Nanobody edits against a CheW-like domain-containing protein

The target was a CheW-like domain-containing protein from Chloroflexota, and this sequence may be just one of its domains: MLLISMGGEAYALPSSSVREVIRYREFTPVPGAPPILPGILSQRGLILPIVNAYPLLGLAAPPVSRATRLVIIAHRDVDLALLVEAVHDLAAIDLDTIEPLPVALDPARARFLRGLVHTGEQLIPLLDLDELIASVRA

The starting binder was a 118-residue nanobody (VHH): QVQLQESGGGLVQPGGSLRLSCIASGRTDGIDSMGWFRQVPGKERTFVSGIIFWLDITYYVNSVKGRFTISRDRAKNTVYLQMNSLKPEDTAVYYCAAQRGREYRAYWGQGTQVTVSS

Here is the predicted structure of the unmutated complex.
């Protein structure tokens, strides 16, 4: 699993879906696109949508910083660049034990989480890439 | 392996029009984006316009917006760039690029020269 930060909170991504982590670069904005699709990453002949998941998770996007990253994700035969606040580490995670989300969690945010996974003694929400991609297609 | 073949370049006067075509062949299943880049001698290739197939979104760099239109023919694996109101600063070699999903690499054509000159 790849550990990332969004809105000052930690999230996990399946590392099998991660192709590359790159520093934030100026991207080409998509006029009239929804806030979740702010632009296109266009480099080395690649043309990838940049996905801003902050509104989907009910989070305020922080200002761009030196820690800001684009995580290149390949999942379900599509490629995208996920905008994140920071990338931390690869963690070994027991995929047999995905724990349920807290009952009080906002249902809108919970939709984009598969559950909680352990990293050491902490529980970290696991992002649901299927739901993320489905929301972007809508 | 994906092969890309551009056509439609040429010499045109300022204010004129050209239509570029890019035909994809080979392993075209799973192409999830195609687009156009251009290069002026001594400079890097820069993005012009693209289509992200899985989102059905088109995009243009600001300098060509309103003048260039990108489109595709799904049945022919072909992308077009209609270039209207051409200016001398549009003079460049235009390259088609394509990406197959999960490969995270670009396929390039050979390029087609566009020259806008009096």
């Amino acid at each position: 699993m790849l550990l990332i930060s969004m809105g000052g909170e930690a999230y996990a991504l399946p590392s099998s879906s991660v192709r590359e982590v790159i520093r934030y670069r100026e991207f080409t904005p998509v006029p009239g696109a929804p806030p979740i699709l702010p632009g296109i990453l266009s480099q080395r002949g690649l043309i990838l949508p940049i996905v801003n998941a902050y509104p989907l998770l009910g989070l305020a996007a922080p200002p761009v910083s030196r820690a800001t990253r684009l995580v290149i994700i390949a999942h379900r035969d599509v490629d995208l660049a996920l905008l994140v606040e920071a990338v931390h580490d690869l963690a070994a995670i027991d995929l047999d034990t995905i724990e349920p989300l807290p009952v009080a969690l906002d249902p809108a945010r919970a939709r984009f989480l598969r559950g909680l996974v352990h990293t050491g003694e902490q529980l970290i929400p696991l992002l649901d890439l299927d739901e993320l991609i489905a929301s972007v297609r809508a | 392996q994906v092969q890309l073949q551009e056509s439609g370049g040429g010499l045109v006067q300022p204010g004129g029009s050209l239509r570029l075509s890019c035909i994809a062949s080979g392993r075209t299943d799973g192409i999830d984006s195609m687009g156009w880049f251009r290069q002026v001698p001594g400079k890097e290739r820069t993005f012009v316009s693209g289509i992200i197939f899985w989102l059905d979104i088109t995009y243009y760099v600001n300098s060509v917006k309103g003048r260039f239109t990108i489109s595709r023919d799904r049945a022919k694996n072909t992308v077009y760039l209609q270039m209207n109101s051409l200016k001398p600063e549009d003079t460049a070699v235009y390259y088609c690029a394509a990406q197959r999903g999960r490969e995270y690499r670009a396929y390039w054509g050979q390029g087609t020269q566009v020259t806008v000159s009096s």

The site centred on target residues G45 to P49, a largely hydrophobic stretch with backbone available for hydrogen bonds. Around it lay the target's nonpolar L37, I40, V78, L80 and V136 and its charged R19, E20, D77 and D79. All three nanobody CDRs and part of the framework met this surface.

Every structure and outcome here was predicted, and no binding was measured. Numbering is sequential along each chain, not an antibody scheme, and edited positions are always the binder's.

1. Changing L to I at position 55 (CDR2) and Q to N at position 99 (CDR3) gave a mutant that outperformed the start in silico and became the current lead. Isoleucine kept leucine's contacts with target L37, P49 and V136. The shorter amide at 99 still hydrogen-bonded to the target's I47 backbone and traded a bond to D79 for one to the G45 backbone, perhaps a better fit, though either edit could have helped.

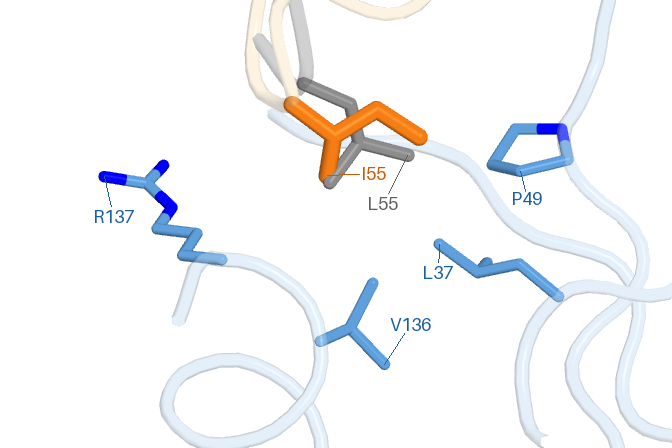
L to I at position 55, with the old side chain gray, the new one orange and target L37, P49, V136 and R137 blue. Only one of the repeated predictions is pictured each time, with dashes for its possible hydrogen bonds; the text follows the consensus of the predictions, so the two can differ.

2. Y to F at position 104 (CDR3) ranked about level with the current lead and was not kept. Without the hydroxyl, the ring lost its hydrogen bond to target E20 and its contact with R19, but picked up L48. That bond was apparently dispensable.

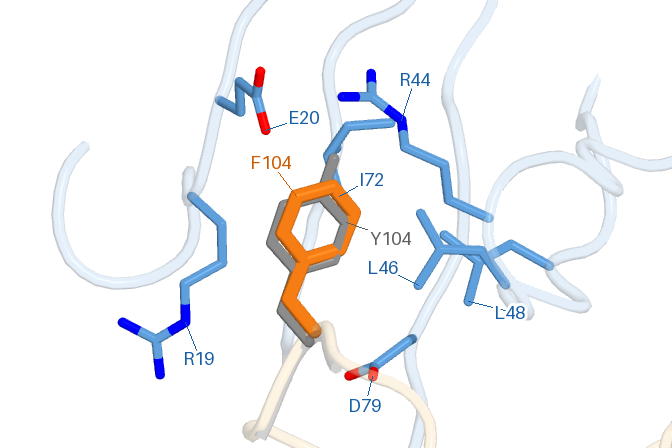
Y to F at position 104, near target R19, E20, L46, L48 and I72.

3. With I to S at position 52 (CDR2) and Y to P at position 104, the mutant ranked far worse. It had no reliable predicted pose. Isoleucine had covered target I47, L48 and P49, so losing that nonpolar bulk was a plausible cause, as was proline constraining CDR3.

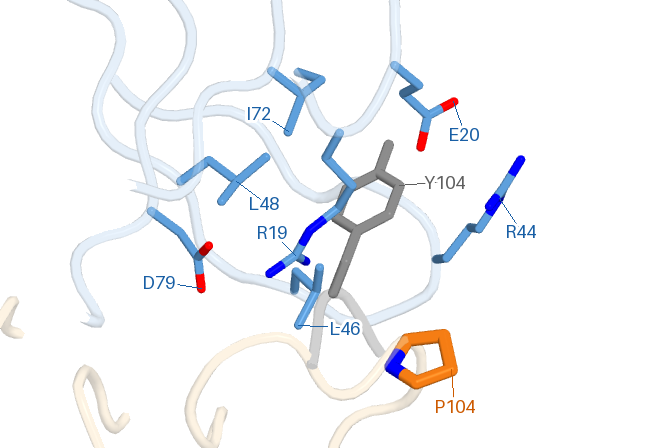
Y to P at position 104, beside target R19, E20, L46 and I72.

4. I to K at position 57 (CDR2) plus A to Y at position 106 (CDR3) heavily underperformed in silico. Isoleucine had grazed target L37, and alanine had rested against G45. A charge near nonpolar surface or a ring in a tight space might have been responsible, but the mutant's placement was too uncertain to tell.

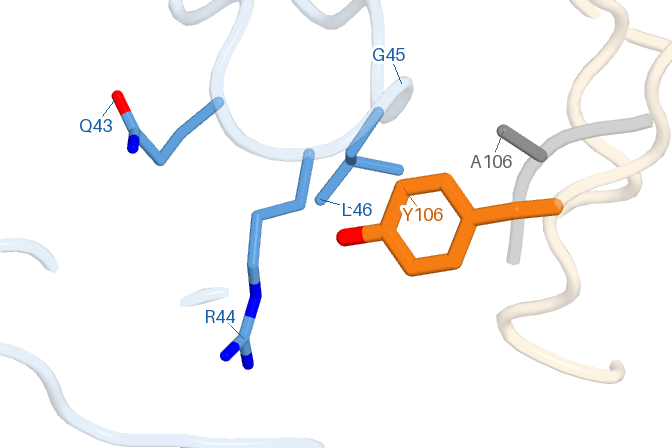
A to Y at position 106, with target Q43, R44, G45 and L46.

5. On its own, G to N at position 35 (CDR1) ranked far worse. Glycine had only brushed target I47, and no dependable complex emerged with asparagine. There may have been no room for that side chain, at the interface or within the nanobody.

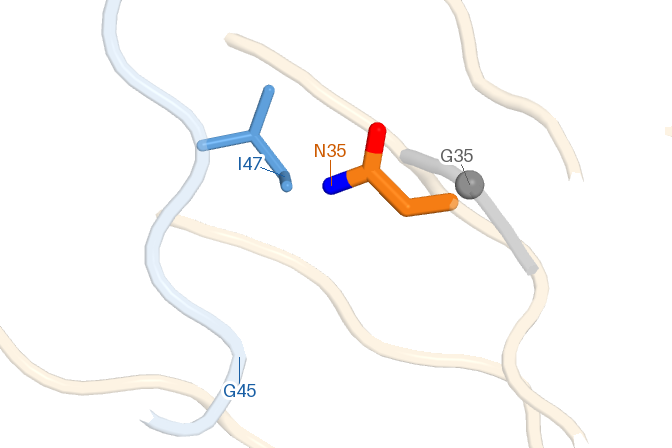
G to N at position 35, near target G45 and I47.

6. The mutant carrying D to S at position 32 (CDR1) and Y to P at position 59 (CDR2) ranked better and became the current lead. Aspartate had sat near the equally negative target D79, and serine replaced that likely repulsion with a hydrogen bond. Proline kept target I40 while giving up V30 and G39, and binder W54 gained hydrogen bonds to target D79 and R137. Charge relief was an appealing explanation, but the edits were not separated.

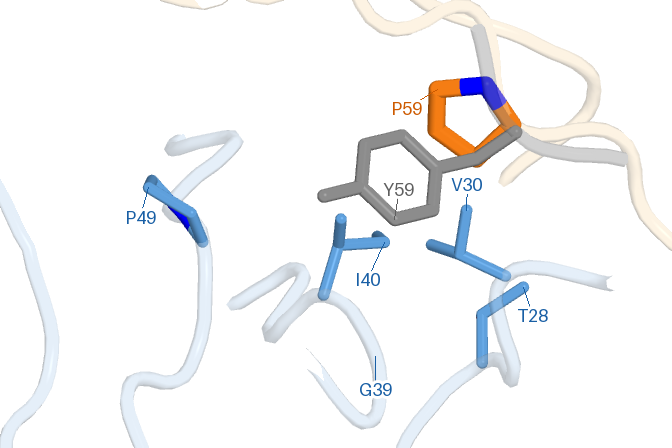
Y to P at position 59, with target T28, V30, G39 and I40.

7. S to A at position 33 (CDR1) with R to S at position 102 (CDR3) left the ranking about unchanged, so the current lead stayed. Position 33 lost its hydrogen bond to the target's I47 backbone, and 102 lost a salt bridge to target D77. Both new residues made only glancing contact, suggesting that neither interaction was essential.

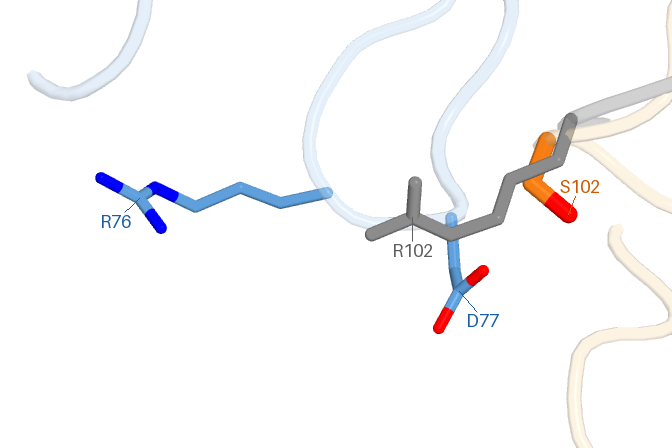
R to S at position 102, beside target R76 and D77.

8. Two CDR2 edits, G to S at position 50 and I to V at position 52, together ranked far worse. Serine pressed against target I47, while the smaller valine kept P49 but lost I40 and I47. Binder S33, F47 and I57 also lost interactions, hinting that the central packing had shifted.

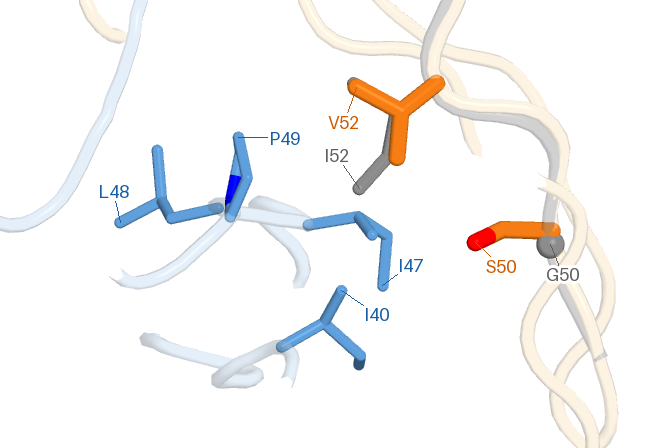
G to S at position 50 and I to V at position 52, with target I40, I47, L48 and P49.

9. S to Q at position 32 outperformed the current lead in silico and replaced it. Where serine had bonded only to target D79, glutamine reached the backbones of D77 and D79 and lay against V78 and D79. Its extra length probably supplied the gain, which came even though binder R102 lost its salt bridge and binder Y104 its bond to target E20.

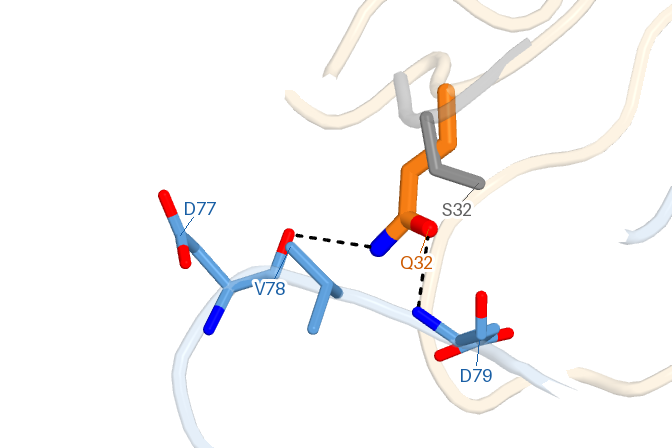
S to Q at position 32, alongside target D77, V78 and D79.

10. Combining G to P at position 50 with R to A at position 105 (CDR3) made the ranking far worse. Proline met target I40 where glycine had skimmed I47, and binder N99 lost its bond to the target's I47 backbone. Position 105 hardly touched target L46 before or after, making distortion by proline the likelier culprit.

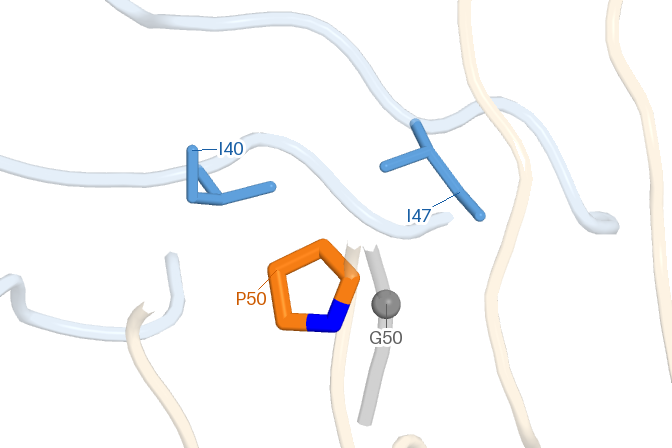
G to P at position 50, near target I40 and I47.

11. I to V at position 55 and Y to N at position 104 ranked better as a pair, and both were carried forward. Valine preserved the contacts with target L37, P49 and V136. Asparagine left the target's nonpolar L46, L48 and I72 to touch R19 and hydrogen-bond to E20, plausibly suiting that charged edge. Binder W54 also swapped its hydrogen bonds for a backbone pairing with target A138, so the source of the gain was unclear.

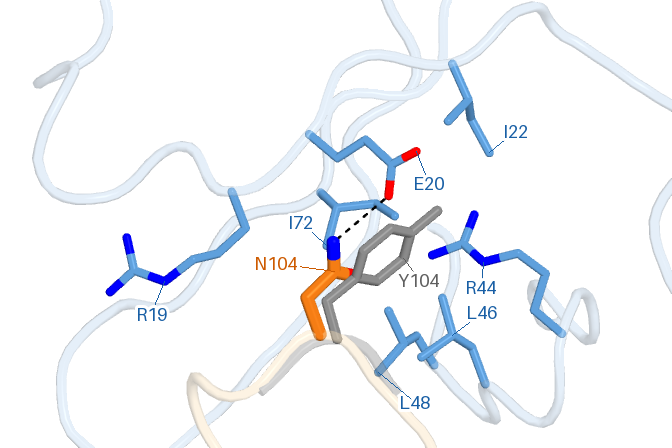
Y to N at position 104, with target R19, E20, L46, L48 and I72.

12. A mutant with M to W at position 34 (CDR1) and W to N at position 54 (CDR2) ranked far worse. It could not be placed with confidence. Binder W54 had spanned target P49, V78, L80, V136 and R137, more than a small amide could be expected to cover. Methionine had scarcely met the target, but extra bulk there may have disturbed the nanobody's fold.

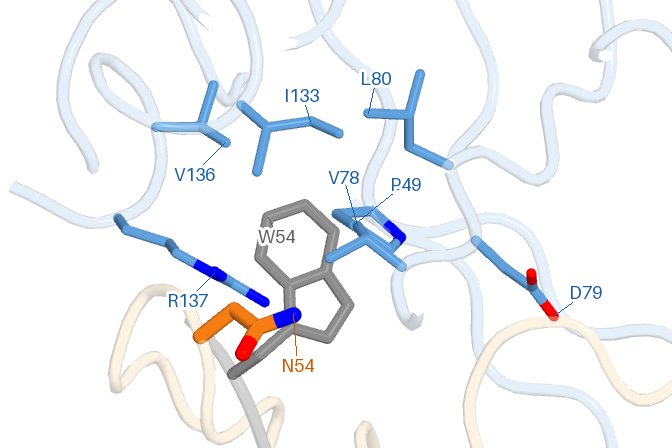
W to N at position 54, among target P49, V78, L80, V136 and R137.

13. I to Y at position 57 underperformed the current lead in silico. Tyrosine kept target V30 and L37, added I40 and hydrogen-bonded to the G39 backbone, while binder V55 lost target P49. The ring may have displaced its neighbour, but the contacts did not clearly explain the drop.

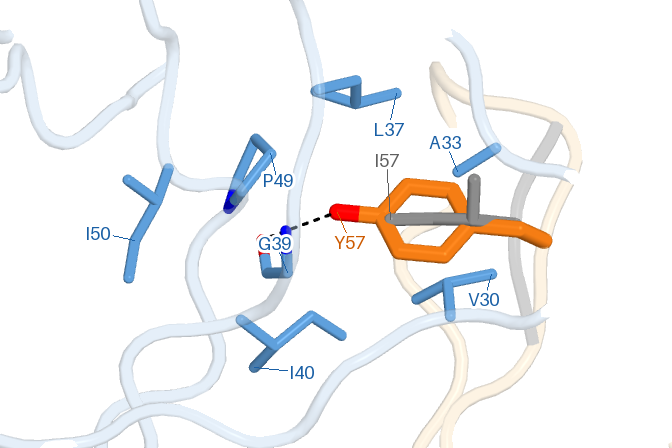
I to Y at position 57, with target V30, L37, G39 and I40.

14. P to V at position 59 together with N to L at position 99 ranked worse. Valine kept target I40 and added T28. Leucine moved from target L46 to L48 and, having no amide side chain, lost the bonds to the G45 and I47 backbones. That loss was a likely contributor, although binder V55 also came away from target L37 and P49.

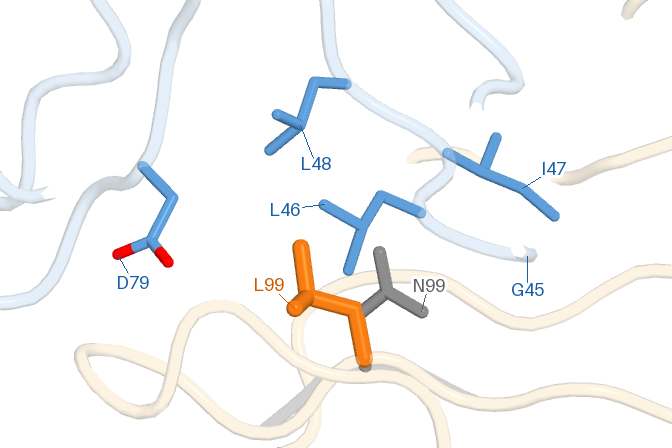
N to L at position 99, along target G45, L46, I47 and L48.

15. Pairing G to S at position 50 with R to E at position 102 underperformed in silico. Serine again leaned on target I47. Glutamate kept the contacts with target A74 and D79, but the bonds to R19 and R76 disappeared. Removing a positive charge near target R19 might have helped, yet an acid near D79 or crowding at position 50 could have outweighed it.

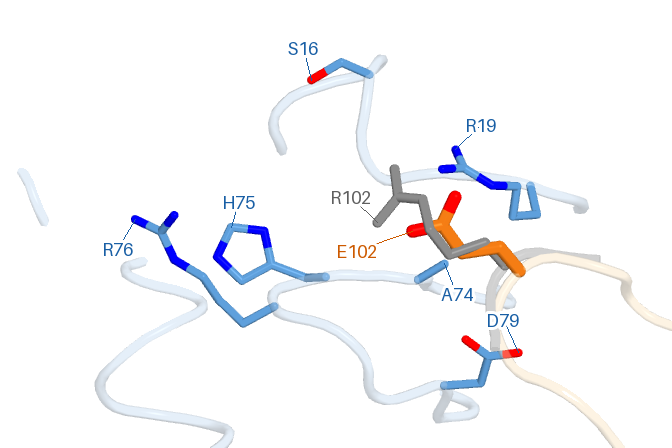
R to E at position 102, with target R19, A74, R76 and D79.

16. S to L at position 33 and I to M at position 52 produced a far worse ranking. Serine had bonded to the target's I47 backbone, and isoleucine had covered I40, I47, L48 and P49. Longer side chains may have overfilled this region, though there was no trustworthy pose to check.

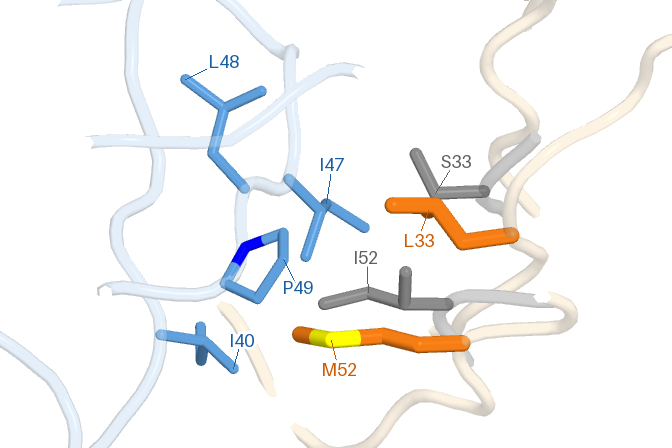
S to L at position 33 and I to M at position 52, near target I40, I47, L48 and P49.

17. The mutant with S to W at position 33 and W to E at position 54 underperformed by a wide margin in silico. No convincing complex was predicted. A large ring beside target I47 could have clashed, and glutamate was probably a poor partner for the target's nonpolar P49, V78 and L80.

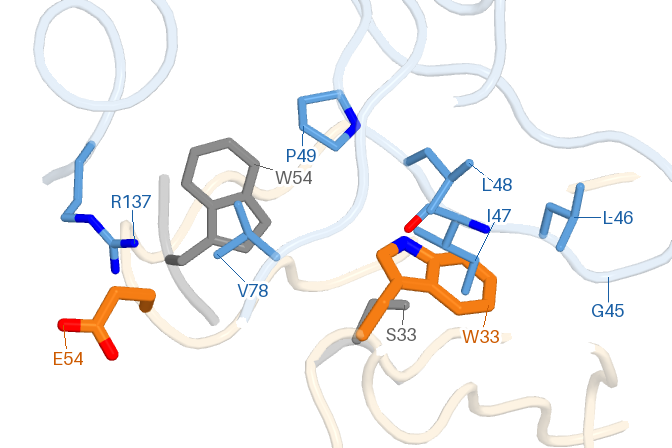
S to W at position 33 and W to E at position 54, laid onto the earlier design's pose, with target I47, P49, V78 and R137.

The best design overall was mutant 11, which ranked far better than the start and had a confidently predicted interface. It differed from the start by Q32, V55, P59, N99 and N104: QVQLQESGGGLVQPGGSLRLSCIASGRTDGIQSMGWFRQVPGKERTFVSGIIFWVDITPYVNSVKGRFTISRDRAKNTVYLQMNSLKPEDTAVYYCAANRGRENRAYWGQGTQVTVSS

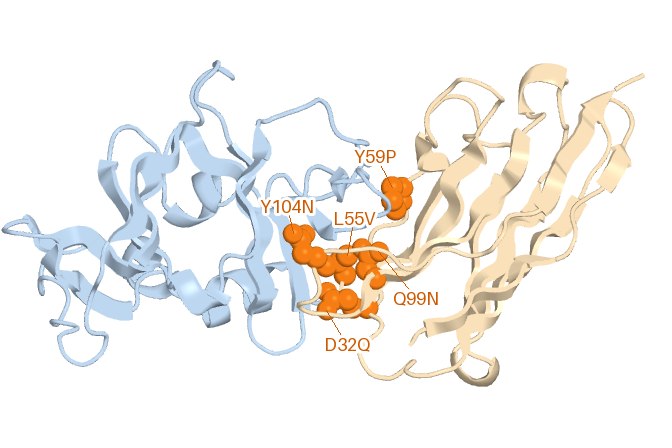
The final complex, with the target pale blue, the binder pale orange and the side chains changed from the start as orange spheres.

The predictions favored a hydrophobic CDR2 centre: I52 over target I47 to P49, W54 across the target's V78, L80 and V136 patch, and compact nonpolar residues at 55 and 57. Binder framework residues F37, F47 and W108 completed the cover around target G45 and I47. Around that centre, the best design used neutral amides, with Q32 reaching the target's D77 and D79 backbones, N99 its G45 and I47 backbones, and N104 its E20. Only the glutamine's benefit was isolated. Binder positions 59, 102 and 104 accepted quite different side chains.

The predictions disfavored replacing binder G35 with asparagine or I57 with tyrosine. They also went against every mutant that altered G50, I52 or W54, or put a bulky residue at 33 or 106, although those edits always came in pairs. Overall, they favored keeping the small central residues small and matching the target's exposed backbone with polar side chains over simply adding contacts.